Engineer: A tyrosine on a strand of the target, cytochrome c oxidase subunit II from Ilyobacter, offers a binder both an aromatic ring and a hydroxyl. Our binder is a nanobody, numbered sequentially like the target rather than by an antibody scheme.

The target: MKRILWVIFITFIFISCSGENDGKKINPSDHKVIGEIINGVRVIEVEAYSFAFEPDYIVVNSGEKVKLNFTTRDVTHGFMLKEMNIDVTINPGEISTIEFTTEKSGIYKFKCSVPCGSGHKAMIGYLIVK

The starting nanobody: QVQLQESGGGLVQPGGSLRLSCAASGRLFSNNLMSWFRQAPGKEREFVAVAIRRDNQTFYADSVQGRFTVSRDDAKNTVYLQMNSLKPEDTAVYYCAIIDRITAEYDIEYWGQGTQVTVSA

Structure prediction before any mutation:
């Protein structure tokens, strides 16, 4: 008696997810723009990391003011969207911010503009202006 | 190499329906965006809808939300636009566009020739 060995048998069921998903959400809402409206501006948080943007599909309305707040969890990255003349450097430990007004509906490609390693050229995404 | 052919346009009364199809000849890679645009007389081309292969997401312009449905048949490299509750304001040439991601760093944008949709009493 007196052996509390029973406590040991209810050990931790650790579901260790070590999958190499690039952190993308599988099913974002397909009928919603992203971000929140703050003082008439749609504010969207975007994280760059090696080697992706999260989110990599950015959905906004046409004719609205948009503010993108960039961070990185690792090295310096870039964000370039040629059609809107945007090219921003994203440094570790800082929030880099851009603001713009969407005018024309469409699908616009963006990409990393700062060499950041072997997957640098794969860092792309799309701005969908509804 | 890839060519897009739209079909299904025509004349329809207000409140009616049409189904557009756009078939791609040739090979598409597995990561692509299939979309519809339209251009009314005297106006700029505007976005209508997109269907994204990777995660089966769809997005619509606000003016067509709830009335139009975009869908795709990847076995046939075809994108569809079901247009319900059509209004005179939907009168336009409808263009199919496909952004095909060839590699991680390269994509190609293909456009069809357009199909006319006319909504009039």
């Amino acid at each position: 008696m007196k052996r509390i060995l029973w406590v040991i048998f209810i050990t931790f069921i650790f579901i260790s997810c070590s999958g190499e998903n690039d952190g993308k959400k599988i099913n974002p809402s397909d009928h919603k723009v992203i971000g929140e409206i703050i003082n008439g501006v749609r504010v969207i948080e975007v994280e760059a990391y090696s080697f992706a943007f999260e989110p990599d599909y950015i959905v906004v309305n046409s004719g609205e003011k948009v503010k993108l707040n960039f961070t990185t969890r690792d090295v310096t990255h870039g964000f370039m969207l040629k059609e809107m003349n945007i090219d921003v450097t994203i440094n570790p430990g800082e929030i880099s911010t851009i603001e713009f007004t969407t005018e024309k509906s469409g699908i616009y490609k963006f990409k990393c503009s700062v060499p950041c390693g072997s997957g640098h050229k794969a860092m792309i995404g799309y701005l969908i202006v509804k | 190499q890839v060519q897009l052919q739209e079909s299904g346009g025509g004349l329809v009364q207000p409140g009616g329906s049409l189904r557009l199809s756009c078939a791609a000849s040739g090979r598409l890679f597995s990561n692509n965006l299939m979309s519809w645009f339209r251009q009314a007389p005297g106006k700029e081309r505007e976005f209508v809808a997109v269907a994204i292969r990777r995660d089966n997401q769809t997005f619509y312009a606000d003016s067509v939300q709830g009335r139009f449905t975009v869908s795709r048949d990847d076995a046939k490299n075809t994108v569809y636009l079901q247009m319900n509750s059509l209004k005179p304001e939907d009168t336009a040439v409808y263009y199919c566009a496909i952004i095909d991601r060839i590699t991680a760093e390269y994509d190609i944008e293909y456009w069809g020739q357009g199909t006319q949709v006319t909504v009039s009493a």

Analyst: That is target Tyr57. All structures and outcomes here are computed predictions about the interface, not measurements. Substituted residues are always the nanobody's, and the residues they touch are the target's.

Engineer: The starting nanobody is our parent sequence. What about Ser35Arg+Thr58Arg+Phe59Leu?

Analyst: Ser35 grazes Ile107, Thr58 has no lasting contact, and Phe59 rests on Val59 and Ile128. The candidate ranks far lower, with no reliable pose. Leucine may cover that hydrophobic pair less well, or the arginines may crowd the interface.

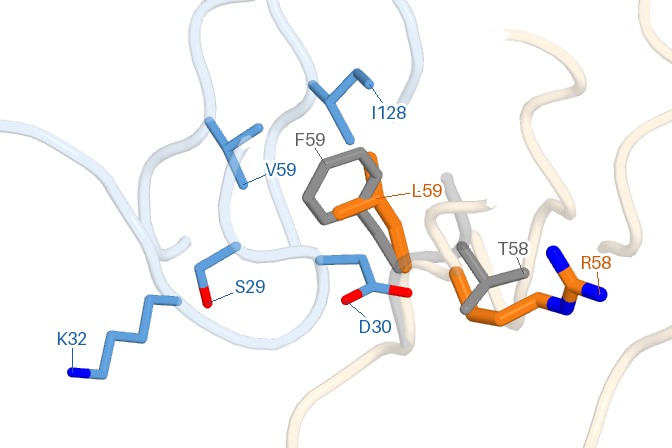
Phe59Leu and Thr58Arg overlaid on the parent pose near target Lys32, Val59 and Ile128, with old side chains gray, new ones orange and target residues blue. Each close-up shows one of several predicted models, with close polar atoms joined by dashes; the text counts only contacts that most of the models share.

Engineer: And Leu33Glu+Asp55Val+Thr58Lys?

Analyst: In CDR1, Leu33 lies against Tyr126; in CDR2, Asp55 brushes Lys25 and Thr58 is free. The set is predicted to be very harmful, leaving the binder's placement uncertain. Burying a carboxylate against an aromatic ring could be costly.

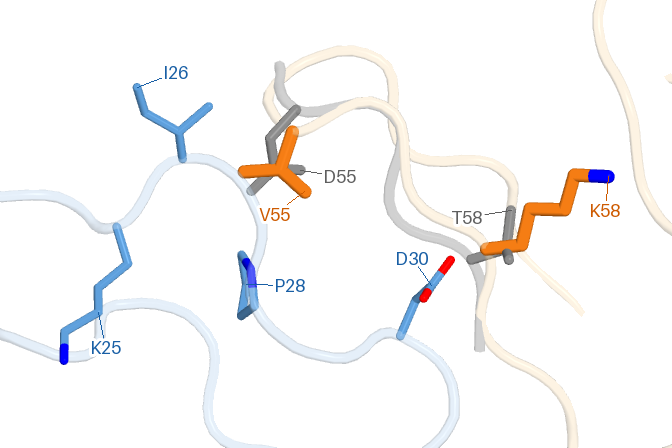
Asp55Val and Thr58Lys overlaid on the parent pose near target Lys25, Ile26 and Asp30.

Engineer: How does Gln57Lys+Ile102Val+Thr103Ser fare?

Analyst: Gln57 just reaches Tyr57, while the two CDR3 residues touch nothing consistently. The combination is predicted to be neutral, so the parent sequence stays. The pose shifts and Lys57 meets His31. Val102 and Ser103 remain unengaged, suggesting these positions matter little.

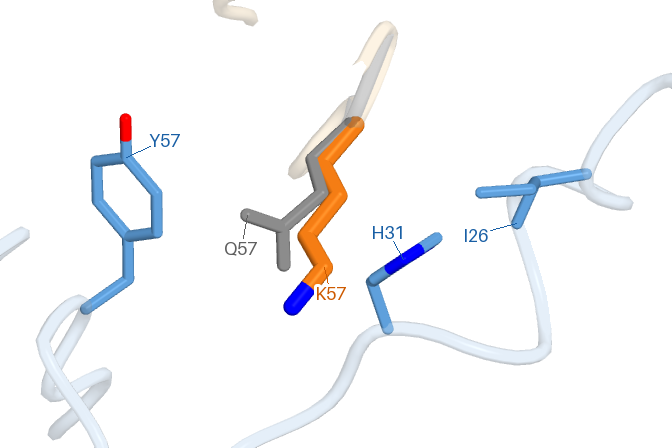
Gln57Lys near target Ile26, His31 and Tyr57, with the old binder overlaid on the new pose.

Engineer: What about Leu33Trp+Arg54Gly+Asp55Phe?

Analyst: Leu33 contacts Tyr126 and Asp55 skims Lys25. In CDR2, Arg54 forms a salt bridge with Asp56 and leans on Tyr57. This candidate underperforms badly in silico and finds no convincing pose. Glycine can replace neither arginine's charge nor its reach, and tryptophan may be too bulky.

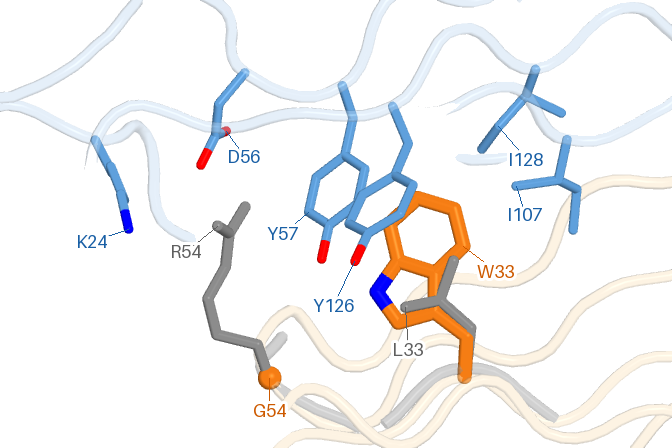
Leu33Trp and Arg54Gly overlaid on the parent pose near target Asp56, Tyr57 and Tyr126.

Engineer: And Thr58Gly+Phe59Tyr+Asp107Ile?

Analyst: Thr58 has no regular partner, and Phe59 covers Val59 and Ile128. In CDR3, Asp107 pairs with Lys109 and hydrogen-bonds to Tyr126. The candidate comes out far behind in the prediction, without a dependable pose. Isoleucine can make neither polar interaction, though tyrosine's added hydroxyl or glycine's flexibility could also contribute.

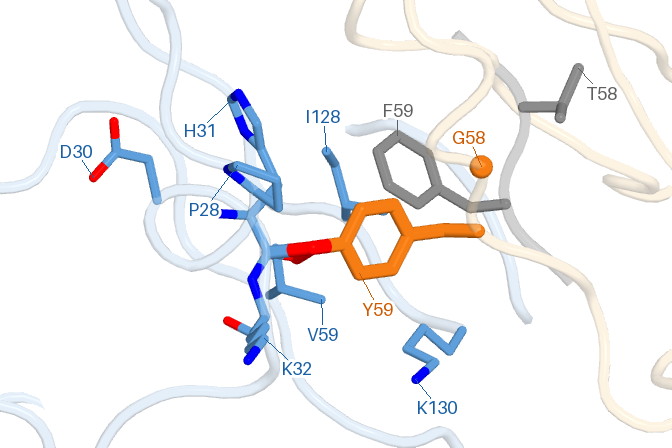
Phe59Tyr and Thr58Gly near target Lys32, Val59, Ile128 and Lys130.

Engineer: What happens with Ser35Thr+Arg54Leu+Ile99Ala?

Analyst: Ser35 lightly touches Ile107, Ile99 of CDR3 packs against it, and Arg54 engages Asp56 and Tyr57. The candidate ranks lower, and its pose is uncertain. Losing a salt bridge while shrinking a hydrophobic side chain is a plausible cause.

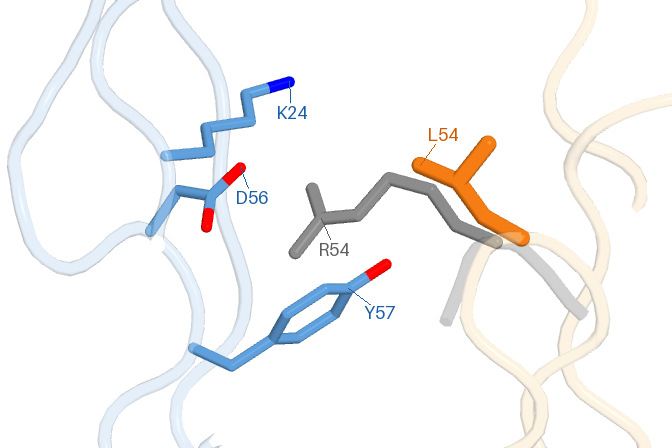
Arg54Leu overlaid on the parent pose near target Lys24, Asp56 and Tyr57.

Engineer: And Asn31Tyr+Arg54Leu+Asp107Leu?

Analyst: Asn31 in CDR1 has no stable contact, while Arg54 and Asp107 pair with Asp56 and Lys109. These substitutions are predicted to be strongly deleterious, and no trustworthy pose emerges. Leucines would probably leave those target charges without partners.

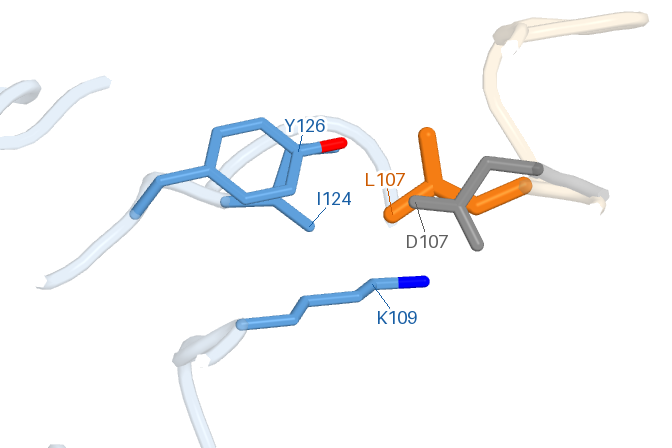
Asp107Leu overlaid on the parent pose near target Lys109, Ile124 and Tyr126.

Engineer: How about Leu33Glu+Arg54Gln+Phe59Met?

Analyst: The original residues meet Tyr126, Asp56 with Tyr57, and Val59 with Ile128, respectively. The candidate falls far behind in the prediction, with no settled placement. Glutamine is polar but uncharged, and methionine lacks a flat ring, so even these moderate swaps may compound the cost of glutamate.

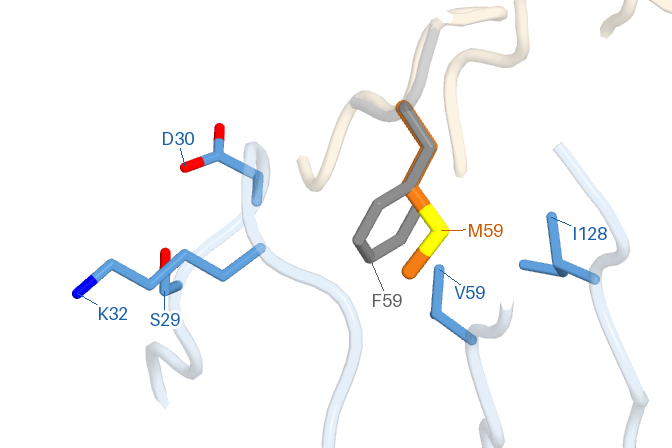
Phe59Met overlaid on the parent pose near target Lys32, Val59 and Ile128.

Engineer: What of Gln57Val+Arg101Ile+Asp107Tyr?

Analyst: Gln57 grazes Tyr57, Arg101 of CDR3 lies on Ile124, and Asp107 bonds with Lys109 and Tyr126. The candidate ranks much lower and has no reliable pose. Tyrosine can hydrogen-bond, but may be a poor stand-in for a small, charged aspartate.

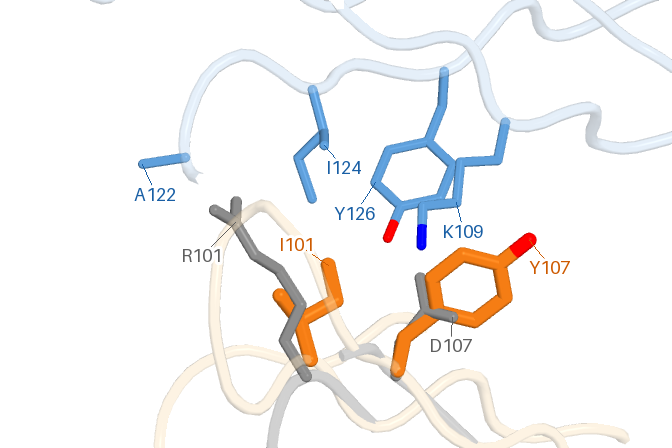
Asp107Tyr and Arg101Ile overlaid on the parent pose near target Lys109, Ile124 and Tyr126.

Engineer: And Leu33Tyr+Ile52Arg+Ala104Pro?

Analyst: Leu33 sits against Tyr126, Ile52 of CDR2 against Tyr57, and Ala104 of CDR3 against Ala122. The set is predicted to be very harmful, with the pose unresolved. Larger, more polar side chains may not fit beside the tyrosines, and proline may distort the loop.

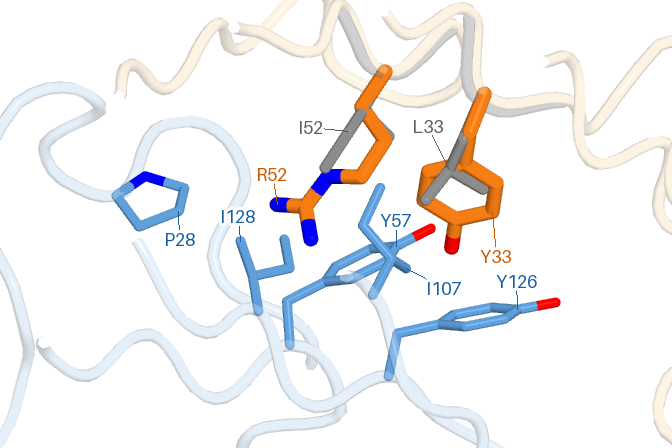
Ile52Arg and Leu33Tyr overlaid on the parent pose near target Tyr57, Ile107 and Tyr126.

Engineer: What does Gln57Leu+Thr58Tyr+Arg101Phe do?

Analyst: Gln57 skims Tyr57, Thr58 is unengaged, and Arg101 contacts Ile124. The combination is predicted to be harmless but no improvement, so the parent sequence stands. In a shifted pose, Leu57 meets Ile26 and Tyr57, Tyr58 meets Lys25, and Phe101 meets Tyr126; the binder's Phe59 also reaches His31. Extra contacts apparently need not make a better interface.

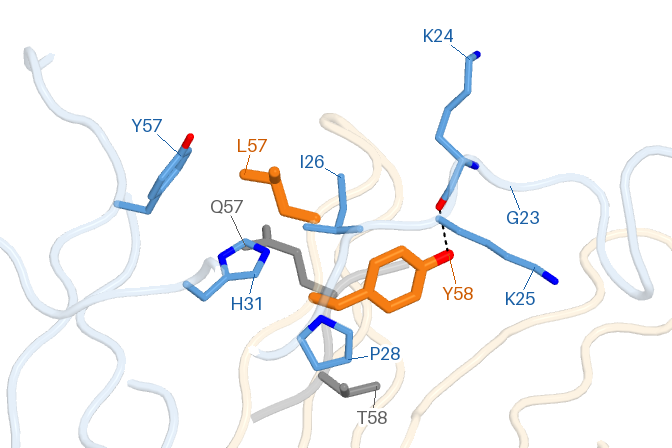
Gln57Leu and Thr58Tyr near target Lys25, Ile26, His31 and Tyr57.

Engineer: And Leu33Asn+Asp55Lys+Asp107Asn?

Analyst: Leu33 and Asp107 both touch Tyr126, Asp107 also pairs with Lys109, and Asp55 brushes Lys25. The candidate underperforms severely in silico, lacking a credible pose. Asparagine would cost position 33 its hydrophobicity and position 107 its charge, while the new lysine might repel Lys25.

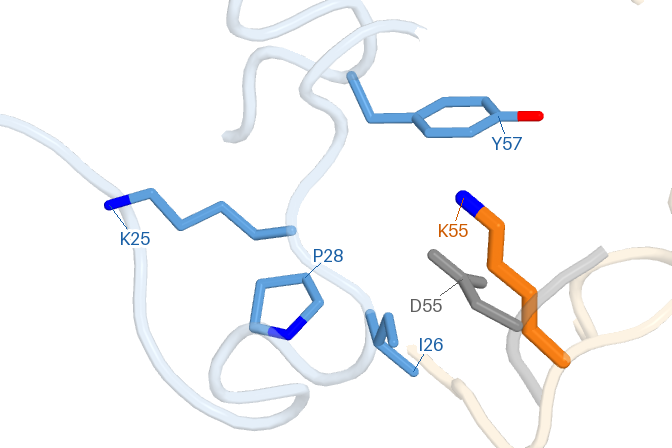
Asp55Lys overlaid on the parent pose near target Lys25, Ile26 and Tyr57.

Engineer: How does Phe29Ser+Gln57Ser+Glu105Phe fare?

Analyst: Phe29 in CDR1 has no lasting contact, Gln57 grazes Tyr57, and Glu105 in CDR3 rests on Lys121. The candidate comes out far ahead in the prediction and becomes the parent sequence. Ser29 stays free, Ser57 meets His31, and Phe105 only brushes Lys121 and Ala122.

The pose also shifts. The binder's Leu33 moves from Tyr126 to Tyr57, and its Phe37 from Gly106 to Ile107. Its Phe47 loses a backbone hydrogen bond to target Ser105, while its Arg45 gains one to Lys104. The new side chains' own contacts explain little; the reseating may be what helps, and no single substitution can be credited.

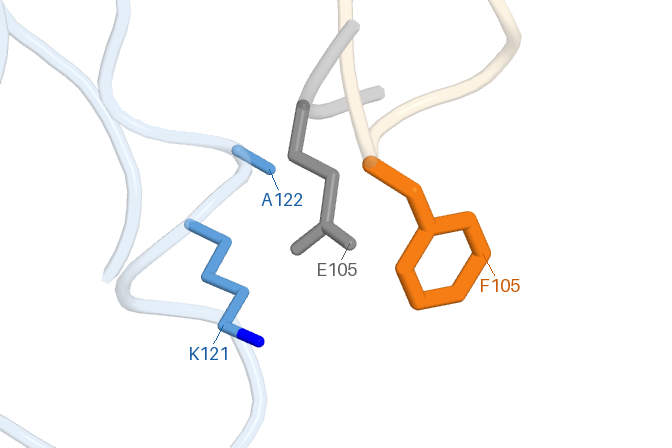
Glu105Phe near target Lys121 and Ala122.

Engineer: From that parent sequence, what about Leu33Met+Ile52Tyr+Ile99Val?

Analyst: Leu33 and Ile52 now both lie against Tyr57, and Ile99 against Tyr126. The set is predicted to be highly deleterious, with no dependable pose. All three replacements are largely hydrophobic, which suggests that shape matters here too.

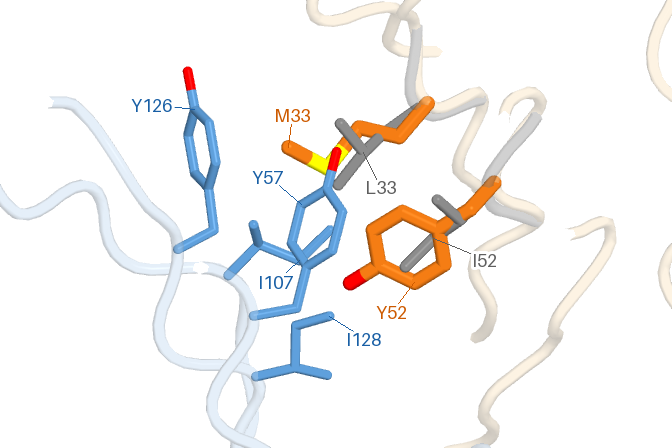
Ile52Tyr and Leu33Met overlaid on the parent pose near target Tyr57, Ile107 and Tyr126.

Engineer: And Asn31Asp+Ala104Arg+Tyr106Glu?

Analyst: The old residues lightly touch Tyr57, Ala122 and Ile124, respectively. This candidate outperforms the parent sequence in silico and replaces it. Asp31 hydrogen-bonds to Tyr57, Glu106 lies against Lys121, and Arg104 skims Ser118 and Ala122, while the binder's Arg101 stops packing against Tyr57. A carboxylate suits a tyrosine hydroxyl, and an acid near lysine may help, though their shares cannot be separated.

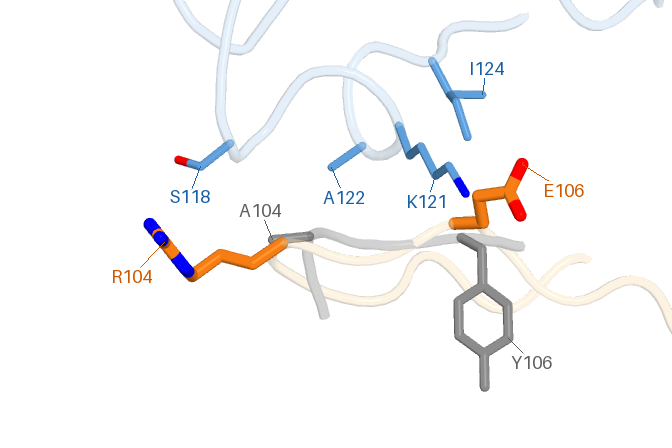
Tyr106Glu and Ala104Arg near target Ser118, Lys121, Ala122 and Ile124.

Engineer: Which design is best overall?

Analyst: That one, carrying Phe29Ser+Asn31Asp+Gln57Ser+Ala104Arg+Glu105Phe+Tyr106Glu. It ranks far higher than the start, with a confidently predicted interface.

Its sequence: QVQLQESGGGLVQPGGSLRLSCAASGRLSSDNLMSWFRQAPGKEREFVAVAIRRDNSTFYADSVQGRFTVSRDDAKNTVYLQMNSLKPEDTAVYYCAIIDRITRFEDIEYWGQGTQVTVSA

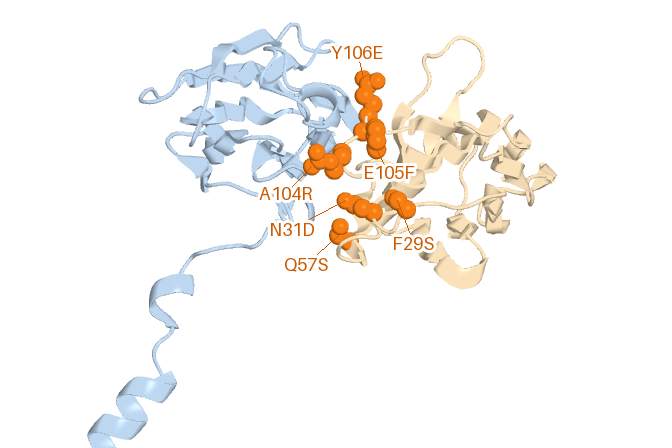
The whole final complex, with the target pale blue, the binder pale orange and side chains differing from the start as orange spheres.

Engineer: What does this target want from a binder?

Analyst: The predictions favor hydrophobic cover for its strands: binder Leu33 and Ile52 on Tyr57, Ile99 on Tyr126, Phe37, Phe47 and Val50 on Ile107, and Phe59 on Val59 and Ile128.

Around that, they favor matched polar partners. Binder Arg54 and Arg101 form salt bridges with Asp56, and Glu44 forms one with Lys104. Binder Asp31 and Arg101 hydrogen-bond to Tyr57, and Asp107 to Tyr126, while Glu106 sits by Lys121.

They disfavor reshaping binder positions 33, 52, 59 and 99, or removing the charges at 54 and 107, although each was changed only alongside other substitutions. The predicted gains come from keeping those residues and varying the loop positions around them.